# Side-chain replacements in a minibinder for a cyanobacterial response regulatory domain

The target is a response regulatory domain-containing protein from Cyanobacteriota.

Target sequence: MRMKFSEGMKLAGAVMGDENKRNSQPPLVLVVEDNDDNLLLMSYALESLGCKLICQTDSSTTVLVAKEYQPDLILLDILLPSLNGIDVLHYLRQEPLTCNIAVVAVTALAGTEDRERILKAGFDDYISKPYMIEDLEAILFRYLGEKLKQYSAYDLC

Starting minibinder sequence: MSPEEERALTIAINILFTQQNQALQVMRLFGLPDEMFAELDRLMAAGEALRTAPEKYDEVRAENRRFFEDFRRALAEARQ

In silico complex, binder last:
């Protein structure tokens, strides 16, 4: 059994030791999505872009997991009738260990009013469904930057 | 159809297309068989047709589910 996650934890020689520690590890993304098939697909997509993942199907565990693993980015799937994603965001912002983590909303809601609500709530950005892999890639480069480039080309297995 | 039903259908179609777009990338990454790409192309066309034939949604959803059962099996074999 092989997992790309474990290979991403290997230390490369001197190159990984020469920069600040933030640039020496692959980007870690917390993905919160309640559908197992969607979560599996997202995991492969992010891995192909050079990211490591933590996947959660239960939004109620998000703050605890974010505190423990300190992801560089959170992708939070919002299925709104109840604004559960906004409540999760508020809890993340109240917690000192997670309040500065970038949180991007993933939503099937595409109306102008929905977009305004999401940004007004304090999400850093959003991705509207349906999206292409290029849309996801653009978000990753915006929030993860150069850390992303260090791991993309050599993980084509 | 009511505005509420229209919004729900739009959301469901958007979710479907996201799944299909991401599956396409994974299939390319792991080099899955050509017949799976052909199957996905047909399924994506069926999903687009839902915009003018929403009564077929349950049928398309069932086809999508069967495709992902085959996809998971093919992916597991390719990863060995």
């Amino acid at each position: 059994m092989r997992m790309k996650f474990s290979e991403g934890m290997k230390l490369a020689g001197a190159v990984m030791g020469d920069e600040n520690k933030r640039n020496s590890q692959p980007p870690l993304v917390l993905v919160v999505e309640d559908n197992d098939d969607n979560l599996l697909l997202m995991s492969y997509a992010l891995e192909s872009l050079g990211c490591k993942l933590i996947c959660q199907t239960d939004s109620s565990t998000t703050v605890l997991v974010a505190k423990e693993y300190q992801p560089d980015l959170i992708l939070l799937d919002i299925l709104l009738p109840s604004l559960n994603g906004i409540d999760v965001l508020h809890y993340l912002r109240q917690e000192p260990l997670t309040c500065n983590i970038a949180v991007v909303a993933v939503t099937a809601l595409a109306g102008t009013e929905d977009r305004e609500r999401i940004l007004k709530a304090g999400f850093d950005d959003y991705i509207s469904k349906p999206y292409m892999i290029e849309d996801l890639e653009a978000i990753l480069f915006r929030y993860l930057g150069e850390k992303l480039k260090q791991y993309s080309a050599y993980d084509l297995c | 159809m009511s505005p509420e039903e229209e919004r729900a259908l739009t959301i469901a179609i958007n979710i479907l297309f996201t799944q299909q777009n991401q599956a396409l990338q994974v299939m390319r990454l792991f080099g899955l068989p050509d017949e799976m790409f052909a199957e996905l192309d047909r399924l994506m066309a069926a999903g687009e047709a839902l915009r003018t034939a929403p009564e077929k949604y349950d049928e398309v959803r069932a086809e999508n589910r069967r495709f992902f059962e085959d996809f998971r099996r093919a992916l597991a074999e390719a990863r060995q």

Every structure and binding effect described here is computed, and none is measured.

## Positions along the binder's first and third helices

What is the predicted consequence of R79G for binding? Decline. The comparison is always with the template, the best design so far, which here is the starting sequence. The replacement removes a long, positively charged side chain from the end of the binder's third helix. Neither design can be placed reliably on the target, so contacts cannot explain the loss. The template keeps Arg79.

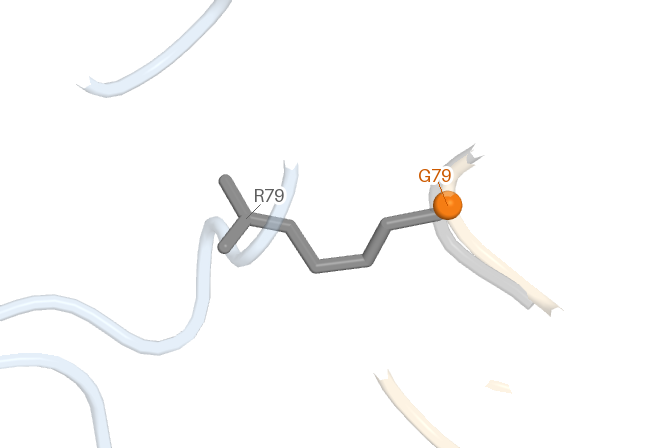
R79G, with the old binder laid onto the new pose, the old side chain gray and the new one orange; target residues, blue in the close-ups, are too distant to appear here. The close-ups each come from a single predicted structure, whose polar contacts are dashed; the text goes by what most predictions agree on, which may be fewer bonds.

What is the expected effect of R79A? It is expected to diminish binding, and is set aside. The binding geometry is again uncertain. Alanine suits a helix much better than glycine does, yet both fare worse than arginine, which suggests that glycine's flexibility is not the whole explanation at this position.

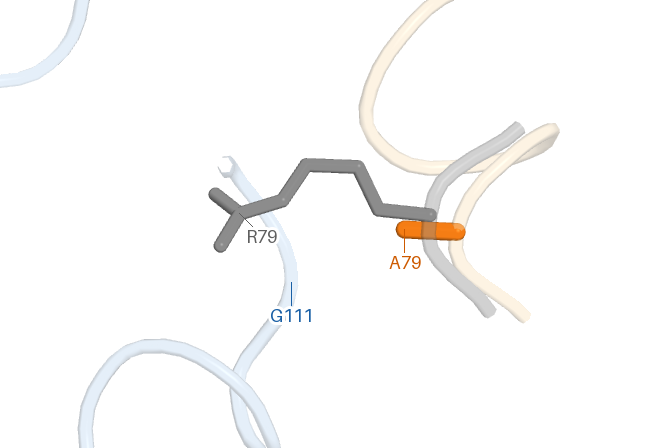
R79A, with the old binder laid onto the new pose and target Gly111 drawn.

Does N14Y/I15L/Q25I make this a weaker binder? Yes, it is predicted to be weaker. All three replacements lie in the binder's first helix, where two polar amides give way to more hydrophobic groups and an isoleucine becomes its isomer. With no dependable model of the complex, and three changes made together, none can be singled out. The template is unchanged.

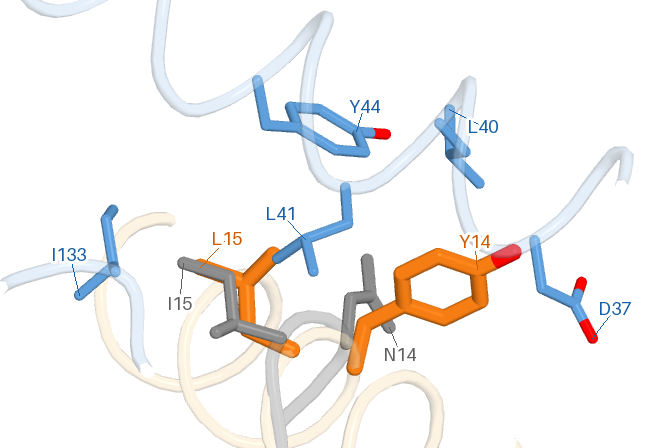
N14Y/I15L, with the old binder laid onto the new pose, beside target Asp37, Leu40, Leu41, Tyr44 and Ile133.

After F30H, does the binder attach better than before? No, it is modelled to attach less well, so Phe30 stays. Histidine puts a smaller, more polar ring at the end of the binder's first helix. A loss of hydrophobic surface could be responsible, but there are no trustworthy contacts against which to check that idea.

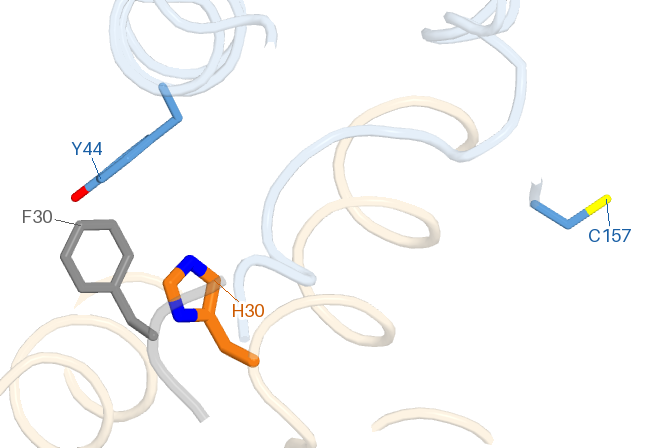
F30H, with target Tyr44 and Cys157.

What does Q22K do to binding? It weakens predicted binding and is not kept. A neutral amide in the binder's first helix becomes a longer, positively charged side chain. Such a charge would be costly if buried without a partner, although this complex is too uncertain to show whether that happens.

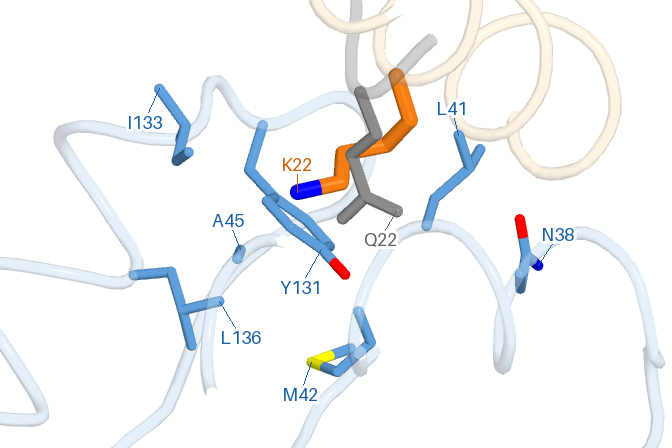
Q22K among target Asn38, Leu41, Met42, Ala45, Tyr131, Ile133 and Leu136.

## The binder's first helix and the target's helical face

Does Q25Y improve affinity for the target? Yes, computed affinity improves, and this variant becomes the template. The binder now takes up a well-defined position. Its Tyr25, in the first helix, rests against target Ala45, Ser48 and Ile133 and forms a hydrogen bond with Ser48.

The old glutamine's contacts are unknown, but tyrosine plausibly suits this mixed patch because it offers both a broad ring for the nonpolar side chains and a hydroxyl for hydrogen bonding. The earlier isoleucine at this position came with two other replacements, so it gives no clean comparison.

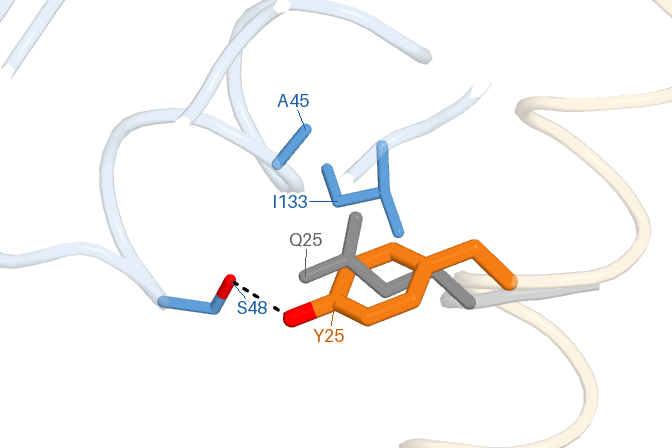
Q25Y, with target Ala45, Ser48 and Ile133.

How would you sum up the predicted consequence of Q22L? Improvement, and a large one. In the template, binder Gln22 lies against target Leu41 and Tyr131 and hydrogen-bonds to the latter. Leu22 gives up that bond, keeps both neighbours and also reaches target Met42 and Ile133.

These surroundings are largely hydrophobic, so filling them with a nonpolar side chain is probably worth more than the hydrogen bond. That reading also fits the poorer result with lysine here. Leu22 joins Tyr25 in the template.

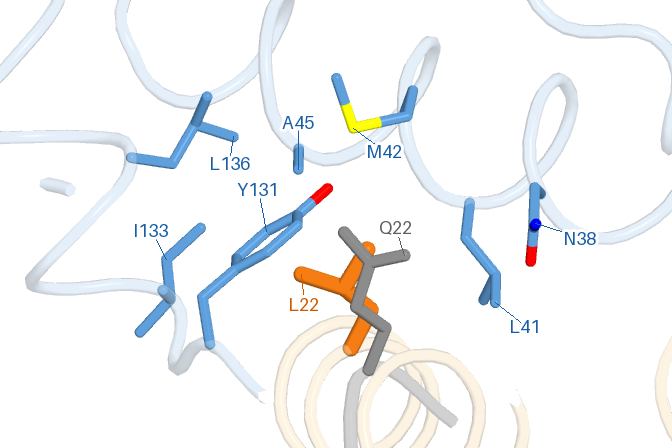
Q22L among target Asn38, Leu41, Met42, Ala45, Tyr131, Ile133 and Leu136.

## Around target Asp37, Asn38 and Leu41

Briefly, what effect is expected from R72K? Essentially none on binding. Arg72, in the binder's third helix, forms a salt bridge with target Asp37, leans on Leu40 and hydrogen-bonds to the backbone of Asp36. Lysine preserves the first two interactions but loses the backbone bond, and a hydrogen bond from binder Gln19 to target Asn35 also disappears. A positive charge on a long aliphatic stem seems sufficient here. With nothing gained in this step, the template keeps Arg72.

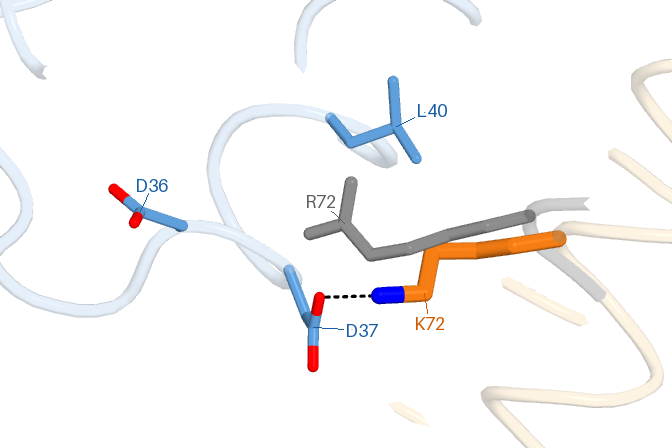
R72K, with target Asp36, Asp37 and Leu40.

Is the binder weaker with I11T/Q19Y/V26D? Yes, it is predicted to be far weaker, and none of these first-helix replacements is carried forward. Binder Ile11 sits against target Ala108, whereas Thr11 only grazes Asn35 and Asn38. Binder Gln19 hydrogen-bonds to those two target asparagines, whereas Tyr19 lies against Leu41. Binder Val26 covers target Leu41 and Tyr44, whereas Asp26 makes only a hydrogen bond to Tyr44.

Placing a charge by a hydrophobic patch while removing polar bonds nearby is a plausible cause. However, the whole binder docks differently, and the loss cannot be assigned to any one replacement.

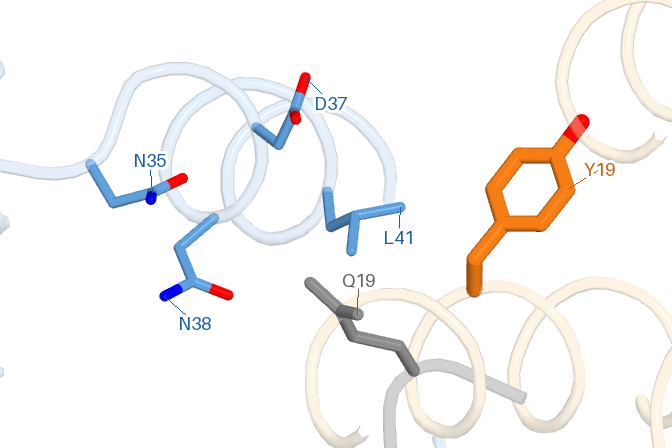
Q19Y, with target Asn35, Asp37, Asn38 and Leu41.

Does the binder attach better after A23V? Yes, it is modelled to attach better. Ala23, in the binder's first helix, scarcely reaches target Leu41, while the larger valine makes proper contact. The added hydrophobic packing appears to outweigh a cost at binder Gln19, which loses its hydrogen bond to target Asn35 and its packing against Asn38. Val23 enters the template.

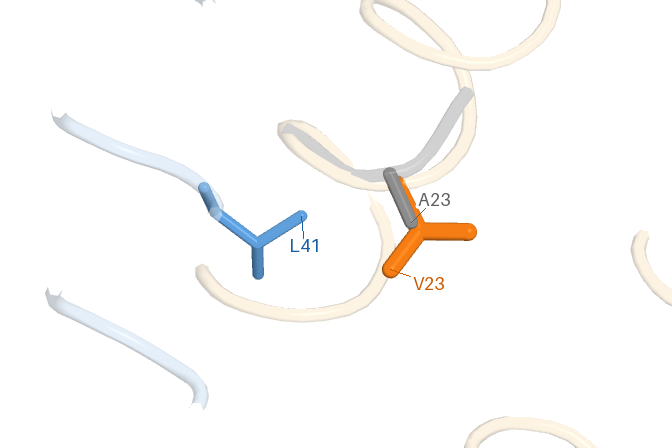
A23V beside target Leu41.

## Across the interface, from target Lys129 to Tyr44

What does I15D do to binding? Nothing notable: predicted binding holds steady. Ile15, in the binder's first helix, contacts Ala108 in a target loop, while aspartate instead forms a salt bridge with target Lys129. Elsewhere, binder Arg79 loses a hydrogen bond to target Tyr44. The gains and losses seem to cancel, perhaps because an ion pair must pay for displacing the water around its charges. The template keeps Ile15.

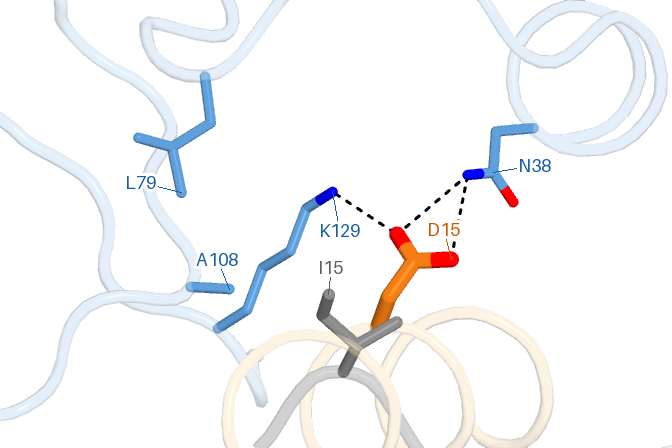
I15D, with target Asn38, Leu79, Ala108 and Lys129.

Does V23T/R72K/R79V improve affinity? Yes, computed affinity improves, and all three replacements pass into the template. Binder Thr23 only brushes target Leu41, with which valine made fuller contact. Binder Lys72 retains arginine's interactions with target Asp37 and Leu40. Binder Val79 stays against target Tyr44, without arginine's hydrogen bond. Meanwhile, binder Leu22 regains a contact with target Met42 that comes and goes between models, and binder Glu69 comes near the similarly charged target Asp37.

These contacts do not clearly explain the gain. R72K alone was neutral in an earlier template, and the other two replacements are not tested separately, so the credit belongs to the combination.

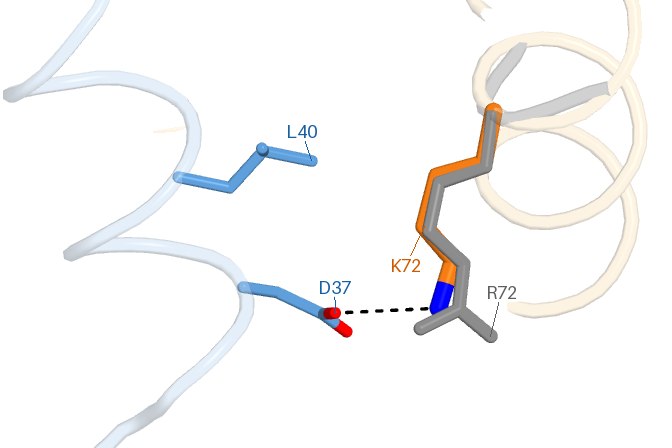
R72K, with the old binder laid onto the new pose, beside target Asp37 and Leu40.

What binding consequence is predicted for F30Y? None. Either ring at the end of the binder's first helix lies against target Tyr44, and the added hydroxyl finds no hydrogen-bond partner on the target. The contact between binder Leu22 and target Met42 drops out at no evident cost. Together with the earlier histidine result, this suggests a preference for a six-membered aromatic ring, although the templates differ. Phe30 stays.

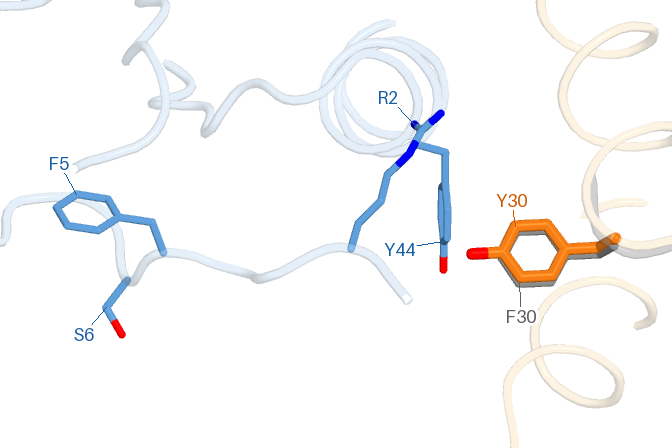
F30Y, with target Arg2, Phe5, Ser6 and Tyr44.

What should be expected of K72Y? It is expected to diminish binding greatly. Binder Lys72 pairs with target Asp37 and lies along Leu40, but with tyrosine there the binder no longer has a reliable placement at all. A rigid, neutral ring cannot make the salt bridge that both lysine and arginine provide, so the lost charge, perhaps along with a poor fit, is a likely cause. The template retains Lys72.

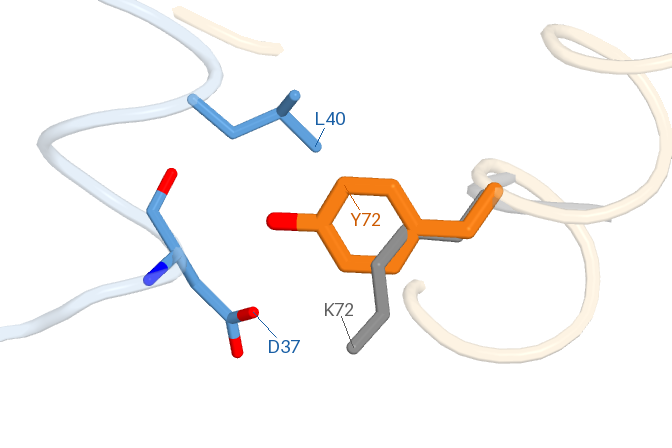
K72Y, with the variant laid onto the earlier design's pose, beside target Asp37 and Leu40.

## Facing target Asp114, Ser48 and Lys129

Does R7S make the binder weaker? Not weaker, just about equivalent in the prediction. Arg7, near the start of the binder's first helix, forms a salt bridge with target Asp114, while serine makes no lasting contact with the target. That bridge apparently adds little, as is common for ion pairs exposed to water. The template keeps Arg7.

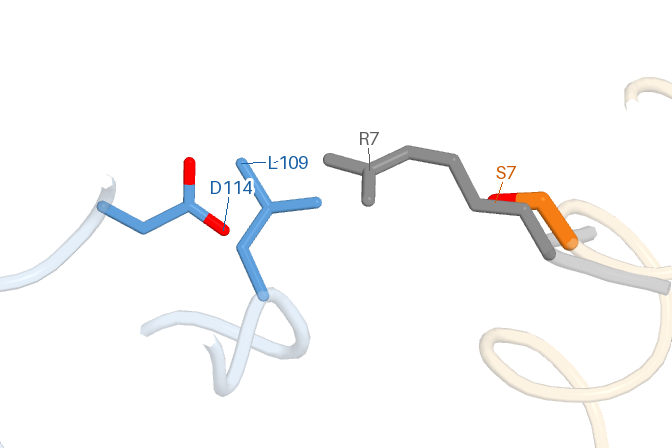
R7S, with target Leu109 and Asp114.

After L29S, does the binder attach better? No, it is modelled to attach less well. Leu29, late in the binder's first helix, rests on target Ser48, and the shorter serine has no consistent contact. Lost surface coverage is a reasonable explanation, and serine's lower tendency to form helices may contribute. Leu29 is retained.

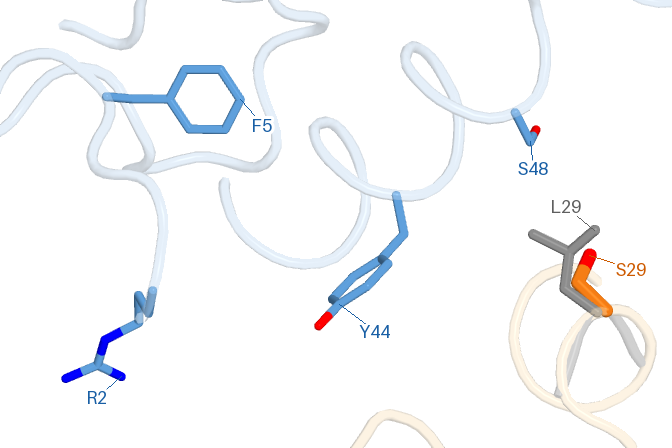
L29S, with target Arg2, Phe5, Tyr44 and Ser48.

What does I15E do to binding? Predicted binding stays about level. The contact of binder Ile15 with target Ala108 is exchanged for packing and a salt bridge with target Lys129, but the glutamate also approaches the negatively charged target Asp77. As with aspartate, the new ion pair seems only to repay what is given up, with repulsion a possible extra cost in this step. Ile15 remains.

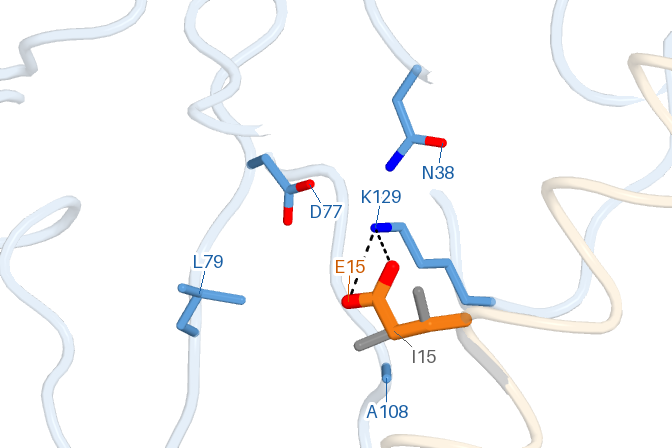
I15E, with target Asn38, Asp77, Leu79, Ala108 and Lys129.

Does R7L improve affinity? No, computed affinity drops sharply, and Arg7 stays. Binder Leu7 loses the salt bridge to target Asp114 and only skims Leu109, while binder Gln19 loses contact with target Leu41. The missing bridge cannot be the whole reason, because serine loses it without penalty. A hydrophobic side chain left without a good partner may be unfavorable, but the contacts do not account for so large a drop.

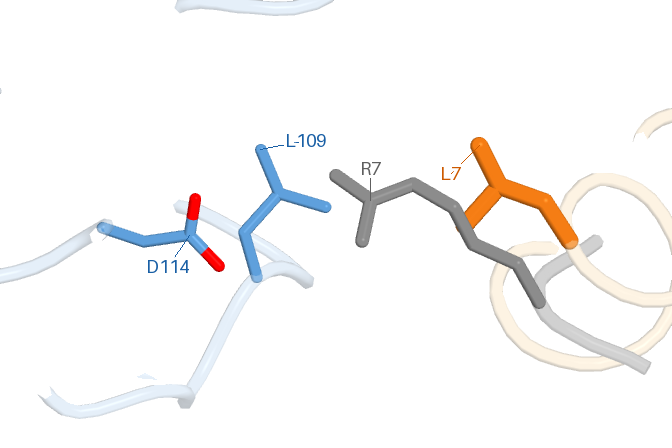
R7L, with target Leu109 and Asp114.

## The whole interface

The best design overall carries Q22L/A23T/Q25Y/R72K/R79V relative to the start. It is predicted to bind far better than the starting design, and its interface is modelled with confidence.

Final sequence: MSPEEERALTIAINILFTQQNLTLYVMRLFGLPDEMFAELDRLMAAGEALRTAPEKYDEVRAENRRFFEDFKRALAEAVQ

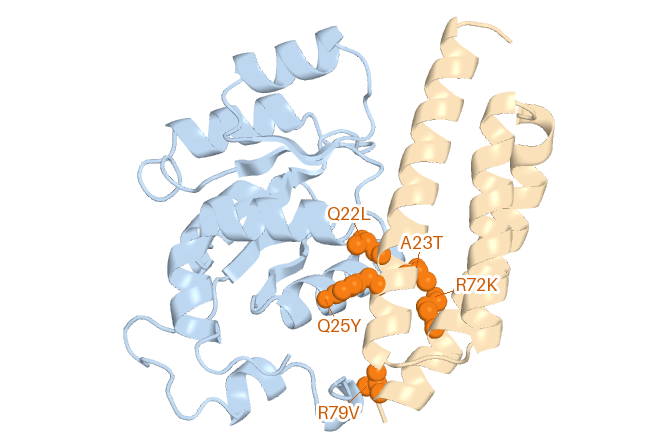
The final complex, with the target pale blue, the binder pale orange and the side chains that differ from the start shown as orange spheres.

The predictions favor a binder that covers the target's hydrophobic surface around Leu41, Met42, Ala45, Tyr131 and Ile133. The clearest support is for leucine at binder position 22, and for tyrosine at 25, where it also hydrogen-bonds to target Ser48. Binder Val26, Phe68 and Phe71 surround target Leu41, while Val26, Phe30, Leu75 and Val79 meet target Tyr44. Binder position 29 favors leucine over serine, and 30 accepts phenylalanine or tyrosine. Valine outranks alanine at 23, whereas Thr23 and Val79 are supported only as part of a combination.

Around that core, the predictions favor lysine or arginine at binder position 72, facing target Asp37. In the final model, binder Thr18 and Asn21 hydrogen-bond to the backbone of target Tyr131, binder Gln19 bonds to target Asn38, and binder Ile11 fits against target Leu79, Ala108 and Leu109, though none of these is tested alone. Salt bridges from binder positions 7 and 15 bring little predicted advantage.

The choices to avoid in the binder, on the same computed evidence, are tyrosine at 72, leucine at 7, serine at 29 and the combination I11T/Q19Y/V26D. Lysine at 22, histidine at 30, glycine or alanine at 79 and N14Y/I15L/Q25I are also disfavored, although those comparisons come from designs whose placement on the target is uncertain.